Interviewer: A tyrosine on a strand of our target, a DUF1292 domain-containing protein from Cohnella, offers a binder both backbone and ring.

The target is: MKVHIISAKMTHDEETGYVGQIQFEVEQHKQPYEVTIQSDNGRNNWSYALNFGSQSGSEEEIQAVDERLEEDDAFFEQFVIAANNSLKASD

The starting 90-residue minibinder is: GIKSARFYKDEDGNNVLEAVTEDGREIKIIAYSPYISEKFLLTIILPPLVEKPSDHLPIVRLKSEKGSKKFKIEKDENGEYIIREEEESQ

Predicted complex (target, then binder):
């Protein structure tokens, strides 16, 4: 499953912790996605919400993305890294 | 955006978030899981419901060192959102 990150943003707030938003495409999928991630410390124990990026699309395709996010830590970490790069750039 | 939000526990001990959007929509979310905190509701759950209210409810997970938990978001017959832990596949 090949991902193309369209945009990524991370914010840090004492009350909400680290909150990232990443828009991305998956090769051969019909539509883009958005994933929101949150962690208190920015290192582990991430929560996420996965949505279609614009319009509702293929349920089978988004379920496959969710399964990959859960099963493959390296796949998940690419979104964390992309969002973190946004935070470092705003220093 | 959100005009106001209120977090409380209901009579059964479930975490509840009530919010009013700036355009006047009322959003109520009832979490039937102790793992769904106020912060989780505010950061992960509420924003997509505000931004994209219509077509598809998000797929939500909490990942930890001990594994992941998947949550199902449903809209009940009253238009309120409910969140439950989804049974894991075996």
């Amino acid at each position: 499953m090949k991902v193309h990150i369209i945009s990524a943003k991370m914010t840090h707030d004492e009350e909400t912790g680290y909150v990232g938003q990443i828009q991305f495409e998956v090769e051969q999928h019909k539509q883009p996605y958005e994933v929101t991630i949150q962690s208190d410390n920015g290192r582990n124990n991430w929560s996420y919400a996965l949505n279609f990026g614009s319009q509702s699309g293929s349920e089978e395709e988004i379920q496959a993305v969710d399964e990959r996010l859960e099963e493959d830590d390296a796949f998940f970490e690419q979104f964390v890294i992309a969002a973190n790069n946004s935070l470092k750039a705003s220093d | 955006g959100i005009k106001s939000a209120r977090f409380y526990k209901d009579e059964d001990g479930n975490n509840v978030l009530e919010a009013v959007t700036e355009d006047g929509r009322e959003i109520k979310i009832i979490a039937y899981s102790p793992y769904i905190s106020e912060k989780f509701l505010l950061t992960i759950i509420l924003p997509p419901l505000v931004e994209k209210p219509s077509d598809h409810l998000p797929i939500v997970r909490l990942k930890s060192e001990k594994g992941s938990k998947k949550f199902k978001i449903e809209k009940d017959e009253n238009g309120e959102y409910i969140i439950r832990e989804e049974e894991e596949s075996q």

How do they meet?

Designer: The binder's fourth strand pairs with the strand carrying that residue, Tyr48, while its first helix lies across the target's sheet. These structures and outcomes are model predictions, and experiments might disagree.

Interviewer: Should changing binder leucine 62 to asparagine and glutamate 65 to threonine worsen binding?

Designer: No, predicted binding is about the same. Asn62, on the fourth strand, adds a hydrogen bond to target Ser47, while loop position 65 remains peripheral. The starting design stays the current lead.

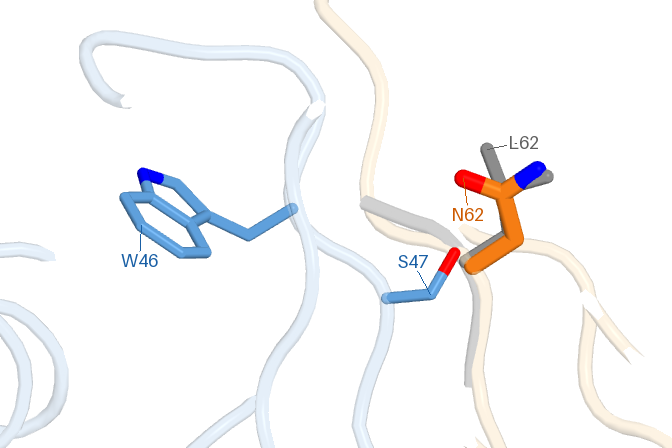
Leucine 62 (gray) to asparagine (orange), with target Trp46 and Ser47 (blue). Only one of the repeated predictions is pictured each time, with dashes for its possible hydrogen bonds; the description keeps to bonds found in a majority of the models.

Interviewer: Is binding enhanced by lysine 39 to arginine with lysine 52 to tyrosine?

Designer: No, it is essentially unaltered in the model. On the helix, Arg39 keeps the salt bridge to target Asp40 and adds hydrogen bonds. Loop residue Tyr52 trades a salt bridge with target Glu34 for hydrogen bonding and packing.

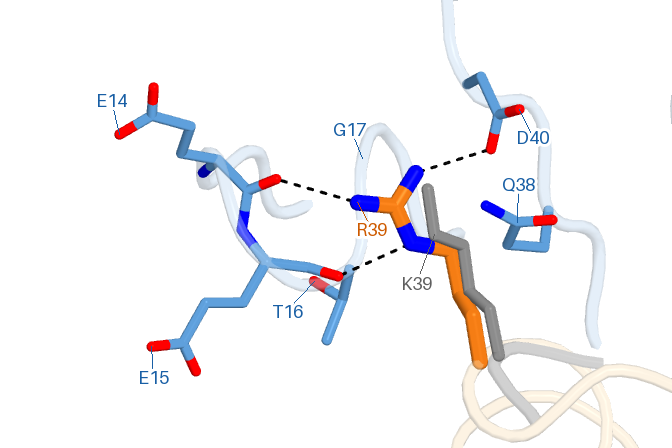
Lysine 39 to arginine, with target Glu15, Thr16 and Asp40.

Interviewer: Where does the variant with isoleucine 36 to valine and threonine 43 to isoleucine stand?

Designer: Level with the current lead, by prediction. Loop position 36 makes no lasting contact either way, and Ile43 covers target Thr16, Val19 and Gln38, as the similarly branched threonine does.

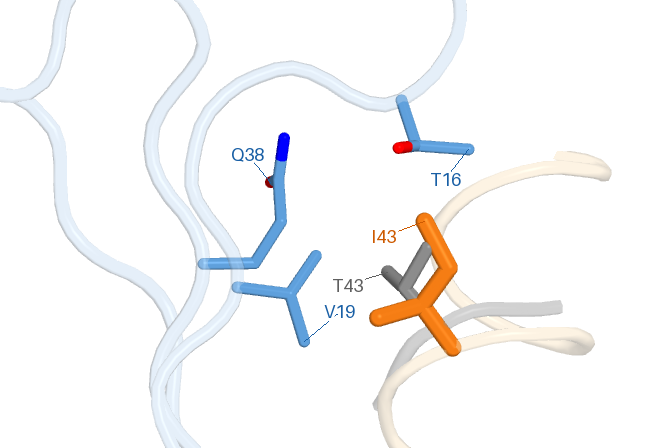
Threonine 43 to isoleucine, with target Thr16, Val19 and Gln38.

Interviewer: After arginine 61 to tryptophan and lysine 63 to tyrosine, does the binder attach better?

Designer: No, it is predicted to attach less well. These strand positions lose salt bridges to target Asp66 and Asp73, and position 63 loses its backbone pairing with target Trp46. Neutral rings probably suit this acidic patch less than positive charges do.

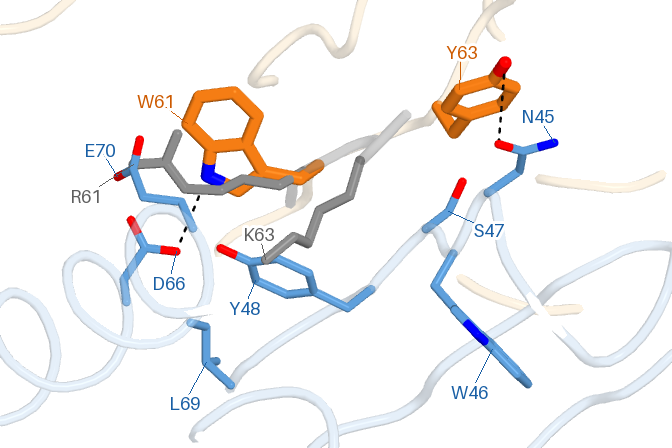
Arginine 61 to tryptophan and lysine 63 to tyrosine, with target Trp46, Tyr48 and Asp66.

Interviewer: Does binding survive lysine 39 to alanine and isoleucine 59 to methionine?

Designer: Yes, it is modelled as intact. Met59 preserves the backbone pairing with target Leu50 and the packing against the target's helix. Ala39 gives up the bridge to target Asp40, which may therefore be dispensable.

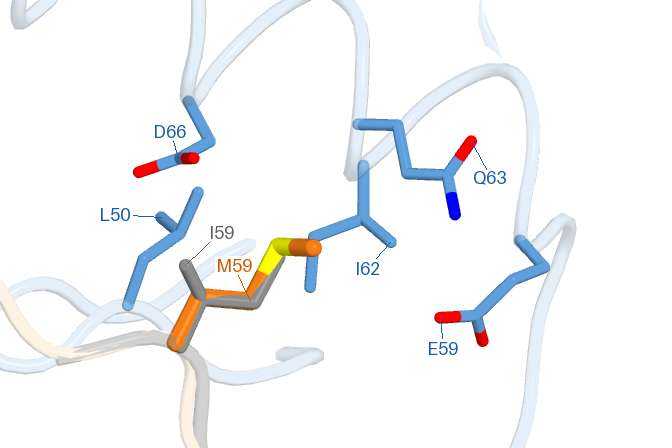
Isoleucine 59 to methionine, with target Leu50, Ile62 and Asp66.

Interviewer: Should arginine 61 to tyrosine with leucine 62 to proline bind worse?

Designer: Yes, far worse in the prediction, which yields no reliable placement for the binder. Proline lacks an amide hydrogen and may distort the pairing strand, though losing arginine could also contribute.

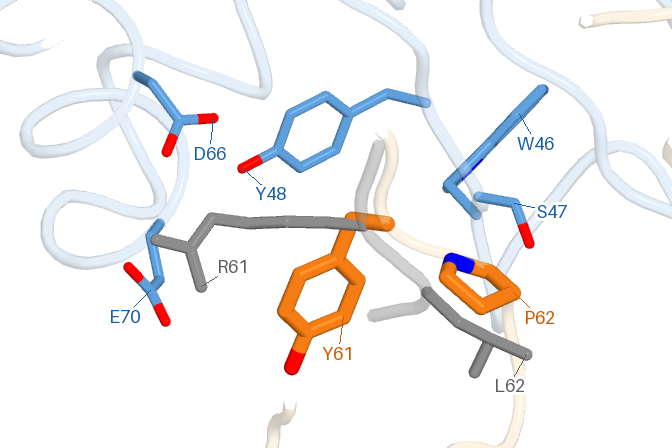
Arginine 61 to tyrosine and leucine 62 to proline, with target Ser47, Tyr48 and Asp66.

Interviewer: Do lysine 39 to histidine and isoleucine 44 to tyrosine enhance binding?

Designer: No, predicted binding is diminished. From the helix, Ile44 spans two target strands, whereas Tyr44 reaches only Thr36 and Gln38 on one. The ring may be too bulky there. His39 also loses the salt bridge.

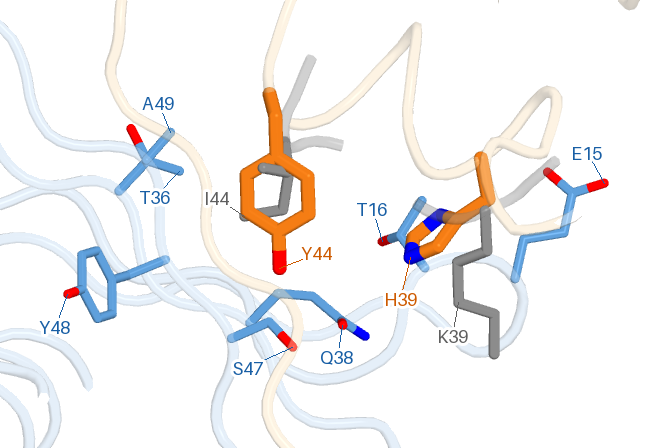
Isoleucine 44 to tyrosine and lysine 39 to histidine, with target Thr16, Thr36 and Gln38.

Interviewer: Where do isoleucine 44 to valine and lysine 52 to alanine leave us?

Designer: Ahead in predicted binding, so this variant becomes the current lead. The smaller Val44 still touches target Gln38, Tyr48 and Ala49, while Ala52 lets go of target Glu34 and Gly53. Binder Lys39 gains a hydrogen bond to the backbone of target Glu15. The helix may settle more comfortably, but neither replacement can be credited alone.

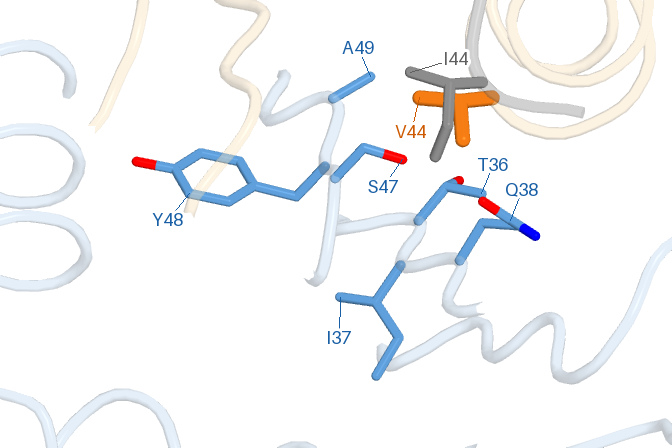
Isoleucine 44 to valine, with target Gln38, Tyr48 and Ala49.

Interviewer: Does the binder attach better with histidine 56 to asparagine and glutamate 65 to threonine?

Designer: No, less well, the model says. Loop residue His56 hydrogen-bonds to target Asn51 and Glu59 and rests against Phe52; asparagine exchanges all that for target Ser56. This is the likelier cause, since position 65 only grazes the target.

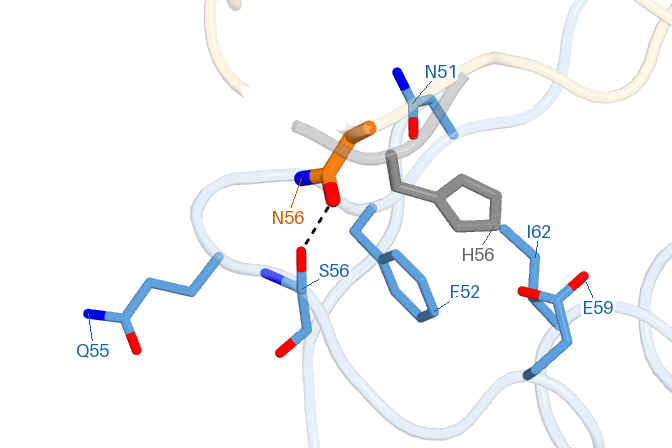
Histidine 56 to asparagine, with target Asn51, Phe52, Ser56 and Glu59.

Interviewer: Does binding survive threonine 43 to isoleucine with leucine 62 to aspartate intact?

Designer: No, it is expected to weaken. Ile43 loses target Gln38, and Asp62 swaps packing for a hydrogen bond to target Ser47. Earlier variants tolerate Ile43 and Asn62, so I suspect the added negative charge near an acidic target.

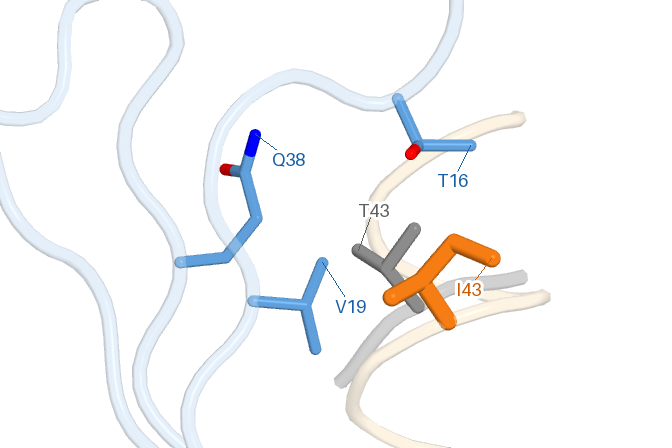
Threonine 43 to isoleucine, with target Thr16, Val19 and Gln38.

Interviewer: Should we expect worse binding from glutamate 65 to arginine and lysine 70 to phenylalanine?

Designer: Yes, the prediction is far worse. Lys70, on the fifth strand, forms a salt bridge with target Asp66 and a hydrogen bond with Gln63. Neither new residue holds a contact, and losing that charge pair plausibly matters most.

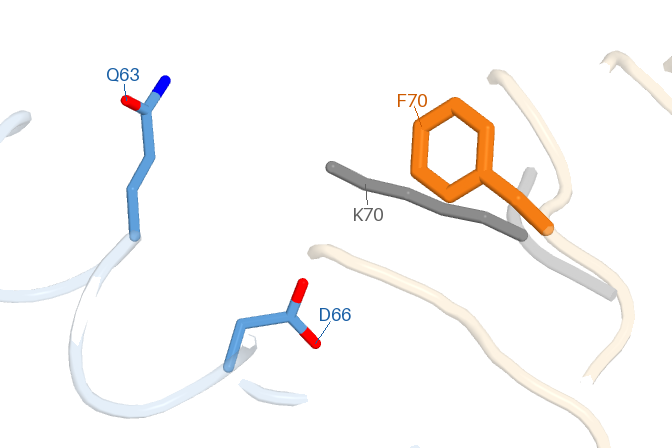
Lysine 70 to phenylalanine, with target Gln63 and Asp66.

Interviewer: Is binding enhanced by phenylalanine 40 to tyrosine and leucine 62 to isoleucine?

Designer: Yes, computed binding is enhanced, and both join the current lead. Tyr40 keeps a ring against target Ser47, which binder Ile62 only brushes. Binder Val44 and Pro48 gain packing against target Thr36, though other helix contacts disappear. Isoleucine's preference for strands may help, but the contacts give no clear explanation.

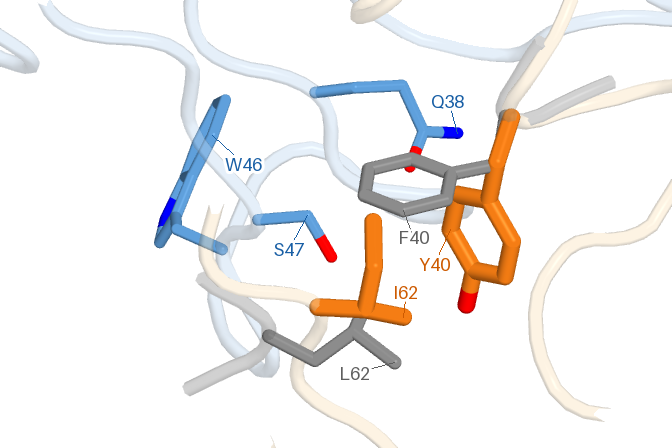
Phenylalanine 40 to tyrosine and leucine 62 to isoleucine, with target Gln38, Trp46 and Ser47.

Interviewer: Where does glutamate 51 to lysine with valine 60 to leucine stand?

Designer: Level in the model, so neither is kept. Lys51, on the helix, gains a salt bridge to target Glu34 without evident benefit, and Leu60 sits against target Ala49 just as valine does.

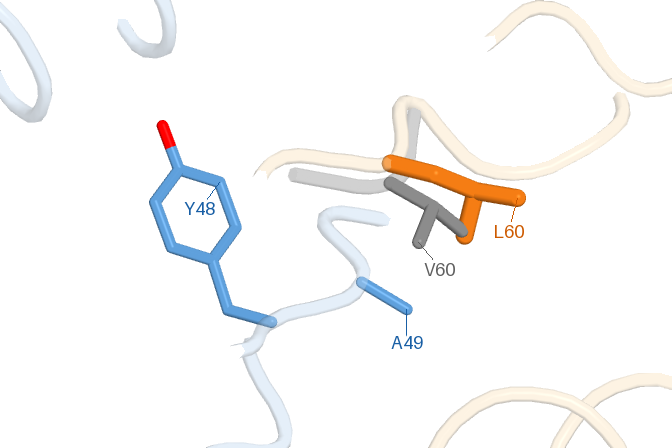
Valine 60 to leucine, with target Tyr48 and Ala49.

Interviewer: After binder valine 44 to isoleucine and isoleucine 62 to lysine, is attachment better?

Designer: No, it is predicted to be poorer. Ile44 touches more of the sheet, but binder Pro48 loses target Thr36, and Lys62 makes little contact. This fits a preference for valine at 44, although lysine could be responsible.

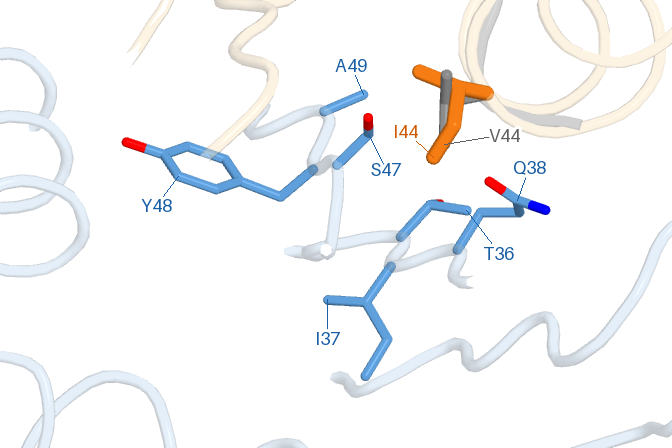
Valine 44 to isoleucine, with target Thr36, Gln38 and Tyr48.

Interviewer: Does binding withstand binder proline 53 to glutamine and serine 54 to threonine?

Designer: Yes, predicted binding holds, and the current lead stays. In this loop, Gln53 loses target Gly53, while Thr54 adds target Phe52 and keeps the hydrogen bond to Ser56, consistent with retaining a hydroxyl.

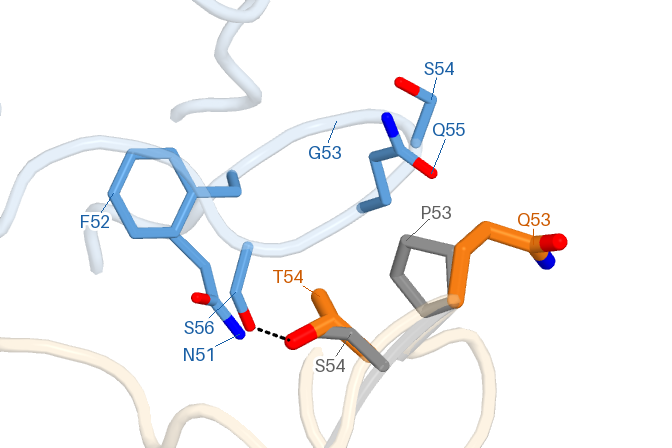
Serine 54 to threonine and proline 53 to glutamine, with target Phe52, Gly53 and Ser56.

Interviewer: Should lysine 63 to leucine with serine 68 to asparagine bind worse?

Designer: Yes, far worse by prediction. Leu63 leaves target Asn45 and Ser47 for Trp46, Tyr48, Glu70 and Phe76, and binder Asn68 hydrogen-bonds to that glutamate. These added contacts don't explain the drop; removing a positive charge beside acidic residues might.

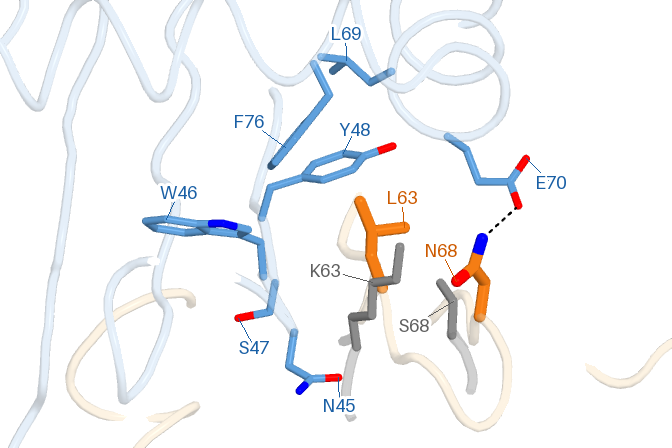
Lysine 63 to leucine and serine 68 to asparagine, with target Tyr48, Glu70 and Phe76.

Interviewer: Do binder isoleucine 62 to methionine and isoleucine 73 to valine enhance binding?

Designer: No, modelled binding is diminished. Position 62 skims the target before and after, and 73, on the fifth strand, has no lasting contact. The effect may be indirect, through the binder's own packing.

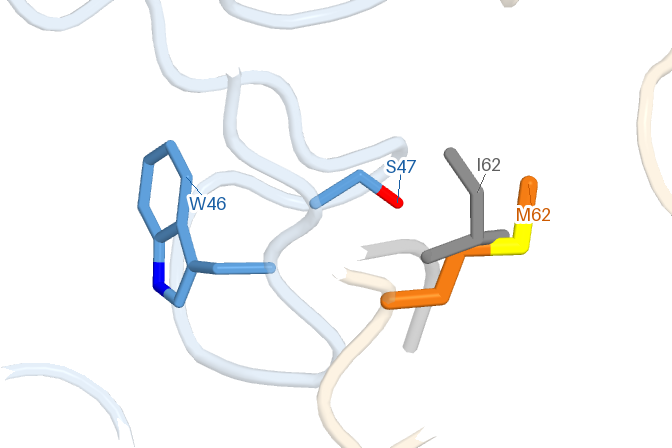
Isoleucine 62 to methionine, with target Trp46 and Ser47.

Interviewer: Which design is best overall?

Designer: The one combining phenylalanine 40 to tyrosine, isoleucine 44 to valine, lysine 52 to alanine and leucine 62 to isoleucine. It is predicted to bind far better than the start, with a confidently modelled interface.

Its sequence is: GIKSARFYKDEDGNNVLEAVTEDGREIKIIAYSPYISEKYLLTVILPPLVEAPSDHLPIVRIKSEKGSKKFKIEKDENGEYIIREEEESQ

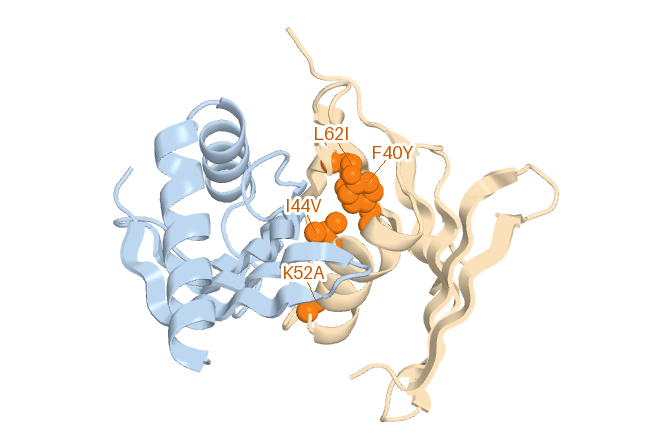
The final complex, with the target pale blue, the binder pale orange and changed side chains as orange spheres.

Interviewer: What does this target want from a binder?

Designer: The predictions favor a strand whose positions 59 and 61 pair with target Leu50 and Tyr48, with hydrophobic side chains at binder 59 and 60 and isoleucine at 62. They favor positive charges at binder 61, 63 and 70, near the target's acidic helix, and histidine at 56. On the binder's helix, they favor an aromatic ring at 40, a small branched residue at 43 and compact valine at 44, while 39 and 52 are permissive.

Because replacements come in pairs, these preferences are inferences. They argue against proline or aspartate at binder 62, a bulky ring at 44, and trading those three positive charges for hydrophobic side chains, even when contacts increase.